# Mutating a helical minibinder against a beta-lactamase

The starting design is a 73-residue minibinder that lays its third helix across a beta-lactamase from Alphaproteobacteria, with its first helix alongside. All structures and effects on binding here are computed, not measured.

Target sequence: MTEYLCKTCGTQYPDQNPDPELPPSHCPICEDERQYVPETGQQWITSSELKAQHKIKRTEHGPGLYSFEIVPRAAIGQRAFFIQTPYGNILWDCLAILDQSTIDWIKNKGGLAAIAISHPHYYTAMGDWSDAFDQAEIYLHHDDAKWVQKWHPAVHHWTGNNIKLNTDITLIKCGGHFEGGTVLHWQQGKGFLFTGDIMQIVADRKYVSFMRSYPNYIPLPATKVKEIGNSVADYDFDTVHGAFAGRTISNNGKQAVERSVTRYINALQAS

Starting design: SENERIASRVREIHRKYVEIFMATPGMSDEEAAQLYQQFRDELDQLAEGVENQQLKDLMDVKLDNLEIMLLQR

Predicted starting complex, target first:
């Protein structure tokens, strides 16, 4: 199986018909206004080539919490989180590769019970991750189902505004960046929120920002920003982990989200 | 009004720096830092004497949004 990935966004595609040796003709993810096709054109890489050039770096963030990122950077460059709970281990978001050392490490920690992904840009190679861990169930919000490029039997298209994965883990639909844009709440200690691109942590680590498209600078309207804030209002959290290395609000995370919503809406209303 | 003029100018300056970024594939870390600082400097000049909170928030959000865009390059 050749199974090309988009070099820009990291989305894995099924083998093409009639010739699986040829790459897809285009990437619908990158053609959407939330992403871009590079000026040099759409480029493709096989899973084997990507694995030969890259590996996964693991970072510990505290008891039961680790992140993974591809090094050297490939595609968008996001991190994924590995969250250990007494009720099973969860992967939050996903990466375009999975190497053997990461498989072995996760298996030694008890494997994965589920994979949950914030939005379509981070679906990446979710099928490969699920396959490596006994068909770990992949939770994607139903409202984003049209963006799935490679179907997988472990995908569960959940509906509604939230779903509990276990006693400690809740997925919350916020919308915004994507219709089914999702964040993860982990009830541990003072609480954690994992935001993907739904809320991006800014450089000062005291605010988050919101966009329909980050690379194309398309903002969210005030109603969508308010809906994001309201979606998490009933949850307690002190720490916010964003999609990129170093982008963490270490304390007072709920207050940071609240003030960011207010500031962003004020900015939209400036004459 | 003066506030409308300033807001329009902030958005114009922001578009200028976004366009420079979009025209510069493979921008280095040093180039990105210089671009961000140039944008900040122009906004700081425009912000002299501005007391309107919505305009201050607009400037802060635009600075943050360019910084996030540069982060993801």
């Amino acid at each position: 199986m050749t199974e090309y990935l988009c070099k820009t966004c990291g989305t894995q595609y099924p083998d093409q018909n009639p010739d699986p040796e040829l790459p897809p003709s285009h990437c619908p993810i990158c053609e959407d206004e939330r992403q871009y096709v590079p000026e040099t054109g759409q480029q493709w890489i096989t899973s084997s080539e990507l694995k030969a050039q890259h590996k996964i770096k693991r970072t510990e963030h505290g008891p039961g919490l680790y992140s993974f990122e591809i090094v050297p950077r490939a595609a968008i460059g996001q991190r994924a989180f590995f969250i250990q709970t007494p009720y099973g281990n969860i992967l939050w978001d996903c990466l375009a590769i999975l190497d053997q050392s990461t498989i072995d490490w996760i298996k030694n920690k008890g494997g994965l019970a589920a994979i949950a992904i914030s939005h379509p840009h981070y679906y990446t190679a979710m099928g490969d991750w699920s396959d490596a861990f006994d068909q770990a169930e992949i939770y994607l919000h139903h409202d984003d189902a049209k963006w799935v490029q490679k179907w997988h039997p472990a995908v569960h298209h959940w509906t509604g505004n939230n779903i509990k994965l276990n006693t400690d883990i809740t997925l919350i639909k916020c919308g915004g960046h994507f219709e089914g844009g999702t964040v993860l709440h982990w009830q541990q200690g003072k609480g954690f929120l994992f935001t993907g691109d739904i809320m991006q942590i800014v450089a000062d680590r005291k605010y988050v920002s919101f966009m329909r498209s980050y690379p194309n600078y398309i903002p969210l309207p005030a109603t969508k920003v308010k809906e994001i804030g309201n979606s998490v209002a009933d949850y307690d959290f002190d720490t916010v982990h964003g999609a990129f290395a170093g982008r963490t609000i270490s304390n007072n995370g709920k207050q940071a989200v609240e003030r960011s919503v207010t500031r962003y809406i004020n900015a939209l209303q400036a004459s | 009004s003066e506030n409308e003029r300033i807001a329009s100018r902030v958005r114009e300056i922001h578009r200028k720096y976004v366009e420079i970024f979009m025209a510069t594939p493979g921008m280095s870390d040093e180039e990105a830092a210089q671009l961000y600082q140039q944008f900040r400097d122009e906004l700081d000049q425009l912000a002299e004497g501005v007391e309107n909170q919505q305009l201050k928030d607009l400037m802060d959000v635009k600075l943050d949004n360019l910084e996030i865009m540069l982060l993801q390059r």

Binder helix 3 begins against the target helix spanning R263 to Q269, then crosses target loops bearing V202, Y214, F244 and R247. Helix 1 touches the target's Y217 and its terminal A270 and S271.

## Round 1: I68E

Binder I68, in helix 3, rests against target Q200 and Y214. Glutamate here is predicted to be very harmful, so the starting design stays. No reliable pose emerges, plausibly because burying a charge in place of a hydrophobic side chain is costly.

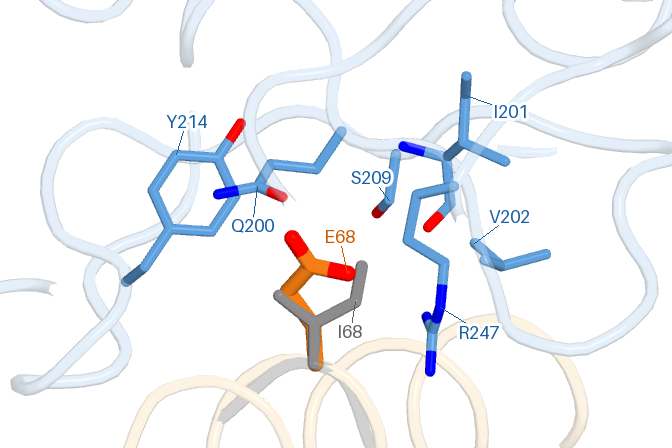
I68E overlaid on the earlier pose near target Q200 and Y214, with the old side chain gray, the new one orange and target residues blue. These views use one predicted model apiece and draw its polar contacts as dashes; some don't hold up in repeat predictions, and the text doesn't count them.

## Round 2: L71I

Near the end of helix 3, L71 touches target F244 and R247. Computed binding goes down with isoleucine, and leucine stays. I71 keeps both neighbors and adds a backbone hydrogen bond to target R73, so the contacts do not explain the loss.

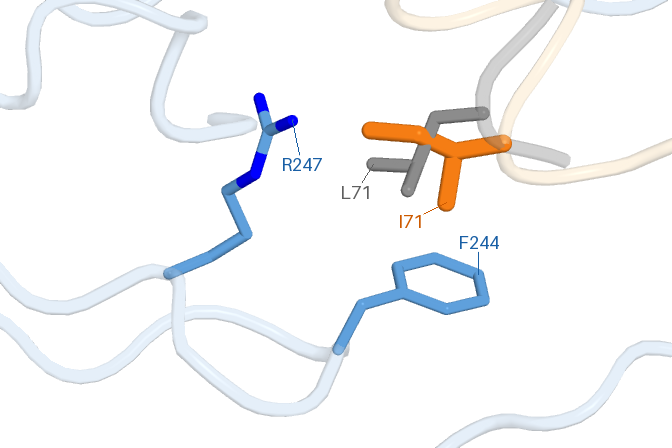
L71I beside target F244 and R247.

## Round 3: D44E

D44, in binder helix 2, has no lasting contact with the target. The mutation is predicted to be harmless but brings no gain and is dropped. E44 has no steady partner either, so the extra length probably matters little.

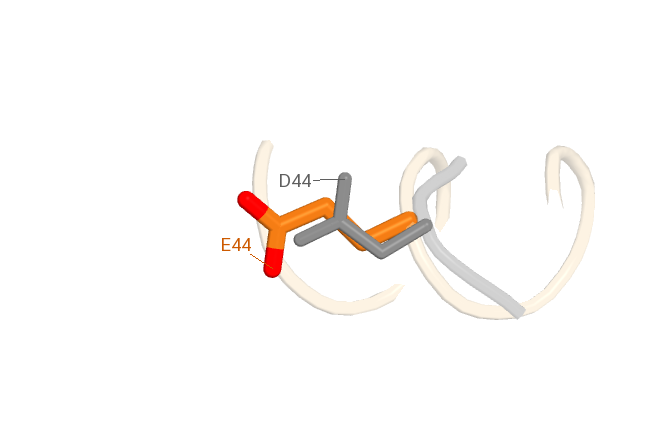
D44E, with no target residue close enough to draw.

## Round 4: Q72M

Binder Q72 lies against target F244, and its backbone hydrogen-bonds to target R73. The mutant is predicted to bind better and becomes the best design so far. M72 preserves these contacts and adds target Y214. A flexible, nonpolar side chain likely suits these aromatic rings better than an amide does.

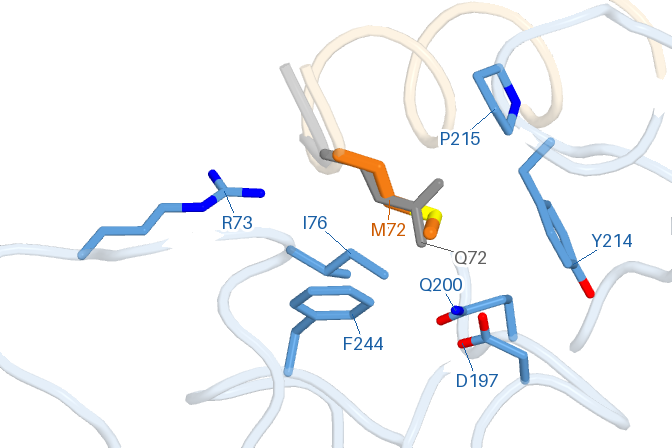
Q72M among target R73, Y214 and F244.

## Round 5: V18F and D64V

V18 in helix 1 touches target Y217, while D64 in helix 3 meets target V202 and forms a salt bridge with R263. Computed binding goes down sharply, and both mutations are discarded. The binder cannot be placed with confidence. Losing the salt bridge or crowding Y217 could be responsible.

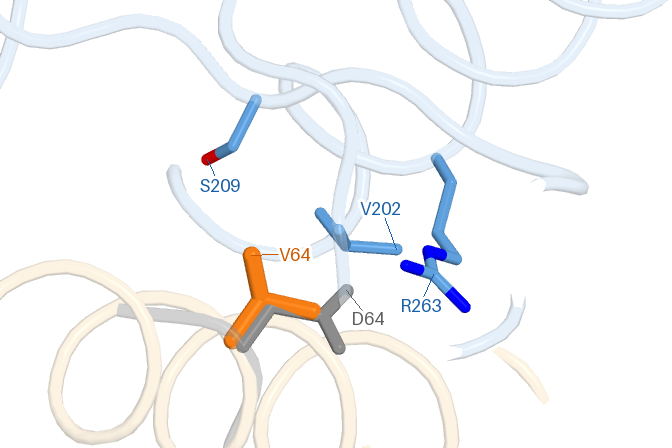
D64V overlaid on the earlier pose near target V202, S209 and R263.

## Round 6: V61F and M69Y

Binder V61 nestles against target R263, Y264 and A267, and binder M69 against target Y217. The pair is predicted to be very harmful and is dropped. The resulting pose is uncertain, and either ring may be too large for the space available.

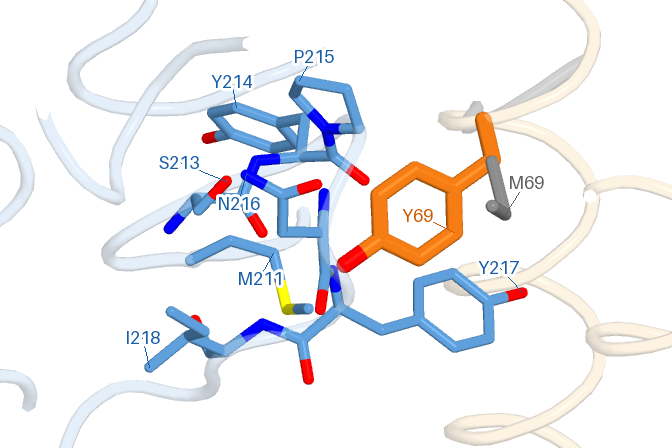
M69Y overlaid on the earlier pose near target Y214, P215 and Y217.

## Round 7: K62F and N65D

In the middle of helix 3, K62 has no steady partner, while N65 hydrogen-bonds to target S209 and touches M211. Computed binding goes up, and both mutations join M72 in the best design so far.

F62 and D65 both reach target Y217, and D65 retains the asparagine's contacts. Binder M22 gains target N216, although binder V18 leaves Y217 and binder D60 loses its salt bridge to target R263. Better packing around Y217 may explain the gain, but neither mutation can be credited alone.

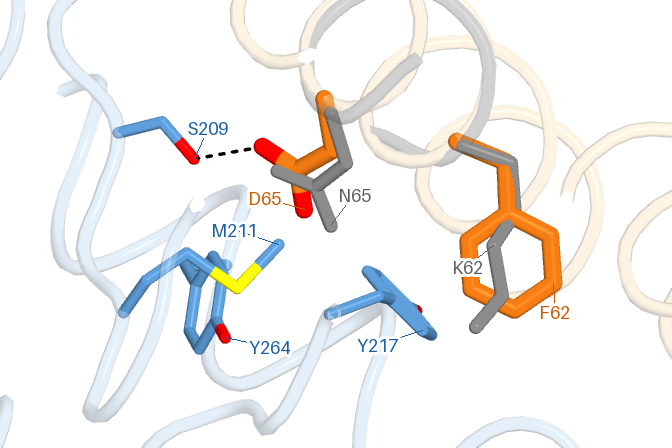
K62F and N65D with target S209, M211, Y217 and Y264.

## Round 8: F21Y and D60A

F21 in helix 1 grazes target P215, and D60 in helix 3 leans on target R263. Computed binding is about unchanged, so neither mutation is kept. Y21 and A60 have the same partners, while binder M69 gains P215 and binder M72 loses its bond to target R73. The charge at position 60 seems dispensable.

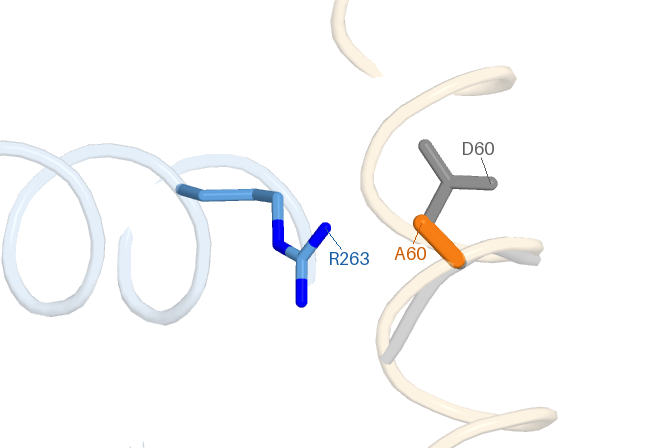
D60A beside target R263.

## Round 9: L58F and D60N

Binder L58 sits against target A267 and A270, and binder D60 against target R263. This variant is predicted to bind worse and is set aside. F58 keeps both alanines, but N60 only brushes R263. Among other shifts, binder Q54 loses its packing against target N266 and Q269, and binder A7 leaves target S271. The larger ring may be nudging this end of the binder away.

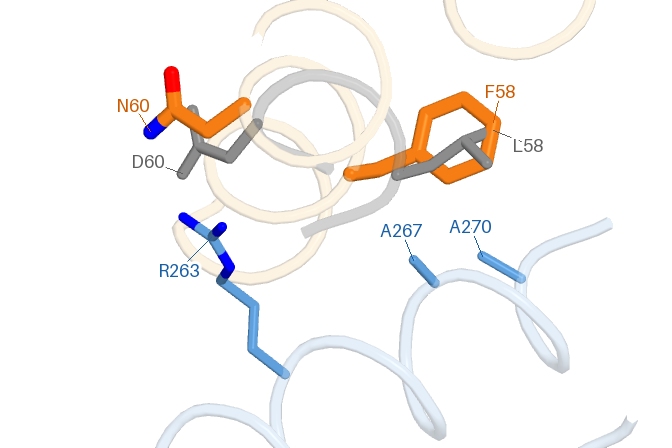
L58F and D60N facing target R263, A267 and A270.

## Round 10: D65N and M72Q

Both mutations restore starting residues. Binder D65 contacts target S209, M211 and Y217, and binder M72 contacts target R73, Y214 and F244. The reversal is predicted to be harmful, so D65 and M72 remain. N65 loses Y217, whereas Q72 keeps methionine's partners. This agrees with rounds 4 and 7, without separating the two positions.

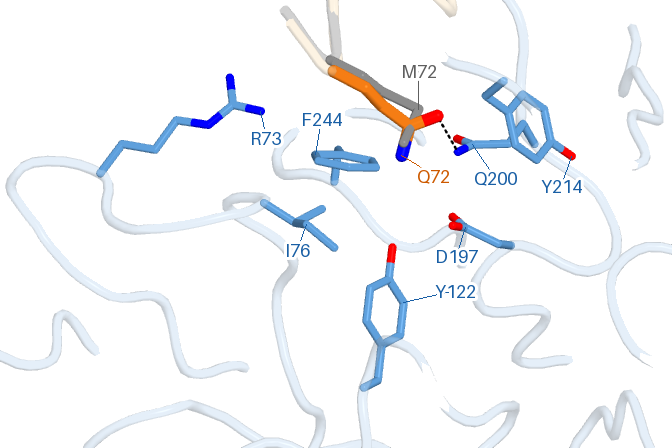
M72Q among target R73, Y214 and F244.

## Round 11: D65Y and E67Q

Binder D65 hydrogen-bonds to target S209, while binder E67 touches target A203 and forms a salt bridge with R247. Computed binding goes down steeply, and the pair is rejected. Y65 gives up target S209 and Y217 for Y264, and Q67 holds R247 through a neutral hydrogen bond. Binder R11 also loses its bond to target A270. Added bulk and lost negative charge may both contribute.

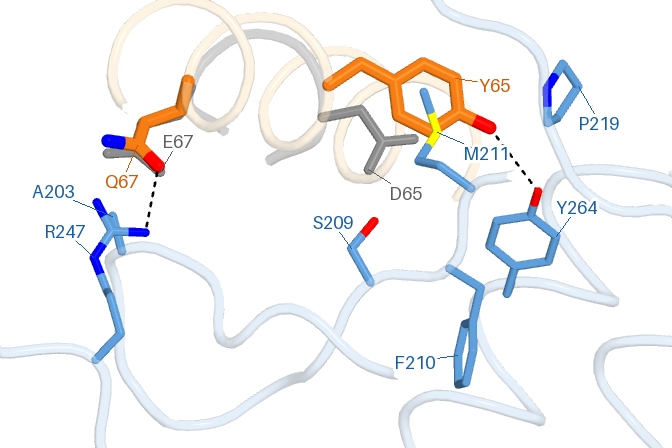
D65Y and E67Q with target A203, S209, R247 and Y264.

## Round 12: H14Y and D60Y

H14 in helix 1 rests on target Y217, and binder D60 on target R263. With two tyrosines the design is predicted to bind worse, so neither is carried forward. Y60 still meets R263, but Y14 scarcely reaches Y217, and binder D65 loses that ring. Disturbed packing around Y217 is a plausible cause.

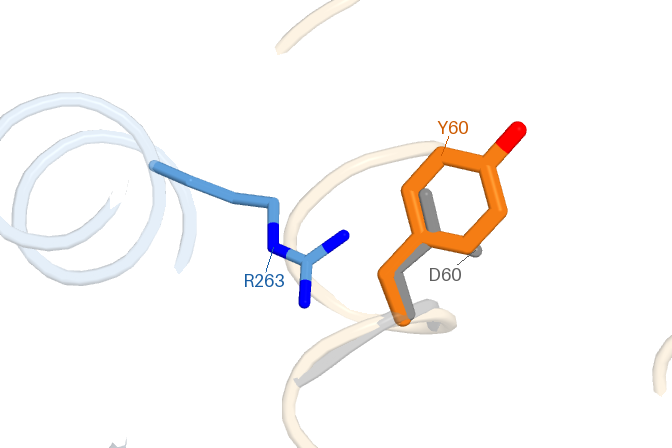
D60Y beside target R263.

## Round 13: Q54K and F62L

Early in helix 3, Q54 touches target N266, Q269 and A270, hydrogen-bonding to Q269. Binder F62 lies on target Y217. Together the mutations are predicted to be helpful, and this becomes the best design so far.

K54 keeps glutamine's contacts, and L62 only skims Y217. Binder R11 gains a hydrogen bond to the backbone of target A267, which binder D57 stops touching. That bond may help, but the contacts offer no clear explanation.

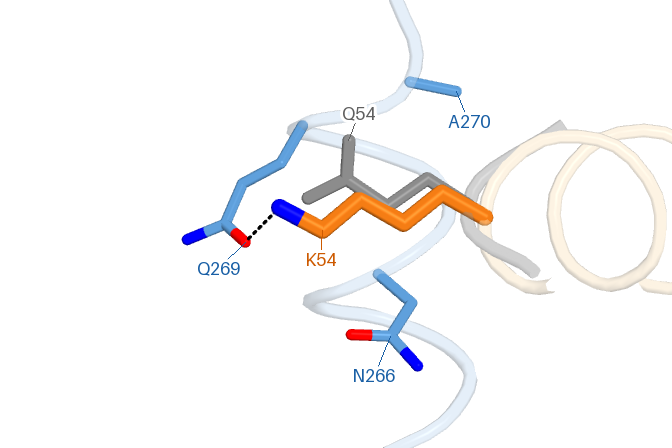
Q54K facing target N266, Q269 and A270.

## Round 14: E67D and M72Q

Binder E67 touches target A203 and pairs with R247, while binder M72 meets target R73, Y214 and F244. Computed binding goes down, leaving the best design so far unchanged. D67 keeps the salt bridge and adds a hydrogen bond to the A203 backbone. Q72 trades its bond to R73 for one to target D197. Given round 4, losing methionine is a likely cost, though the shorter acid may also matter.

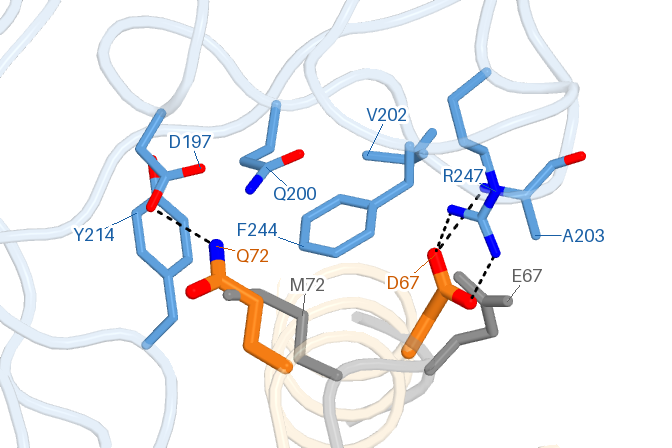
E67D and M72Q with target D197, A203, Y214, F244 and R247.

## Round 15: D64F

Binder D64 sits against target V202 and pairs its charge with target R263. The mutant is predicted to bind far worse and is discarded. As in round 5, no dependable pose results. Both replacements at this position are hydrophobic, which suggests that the acid matters.

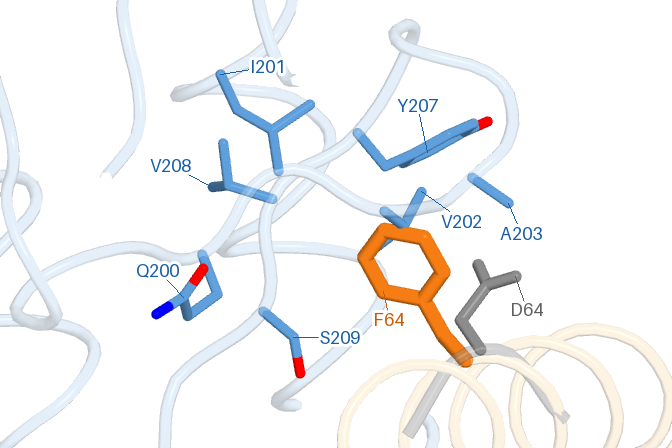
D64F overlaid on the earlier pose near target V202, A203 and S209.

## The final design: Q54K, K62L, N65D and Q72M

The overall best design comes from round 13. It has a confidently modelled interface and is predicted to bind far better than the start.

Final design: SENERIASRVREIHRKYVEIFMATPGMSDEEAAQLYQQFRDELDQLAEGVENQKLKDLMDVLLDDLEIMLLMR

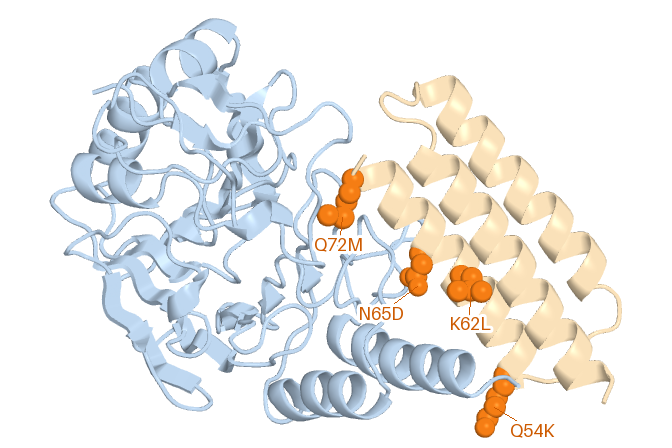
The final complex, with the target pale blue, the binder pale orange and side chains that differ from the start as orange spheres.

## What this target wants from a binder

The predictions favor an interface carried by helix 3. Its end does best with the nonpolar I68, L71 and M72 against the patch around target Y214 and F244. Its middle favors acids: D64 for target R263, E67 for target R247, and D65 near target S209, although positions 65 and 67 are only changed alongside others.

The favored design also keeps aliphatic L58 and V61 against the target helix and H14 beside target Y217, with K54 and L62 supported only as a pair. The predictions argue against a negative charge at binder position 68, a hydrophobic residue at 64, isoleucine at 71 and glutamine at 72. More tentatively, since the evidence comes from paired mutations, they disfavor large aromatic replacements at 14, 18, 58, 61, 65 and 69.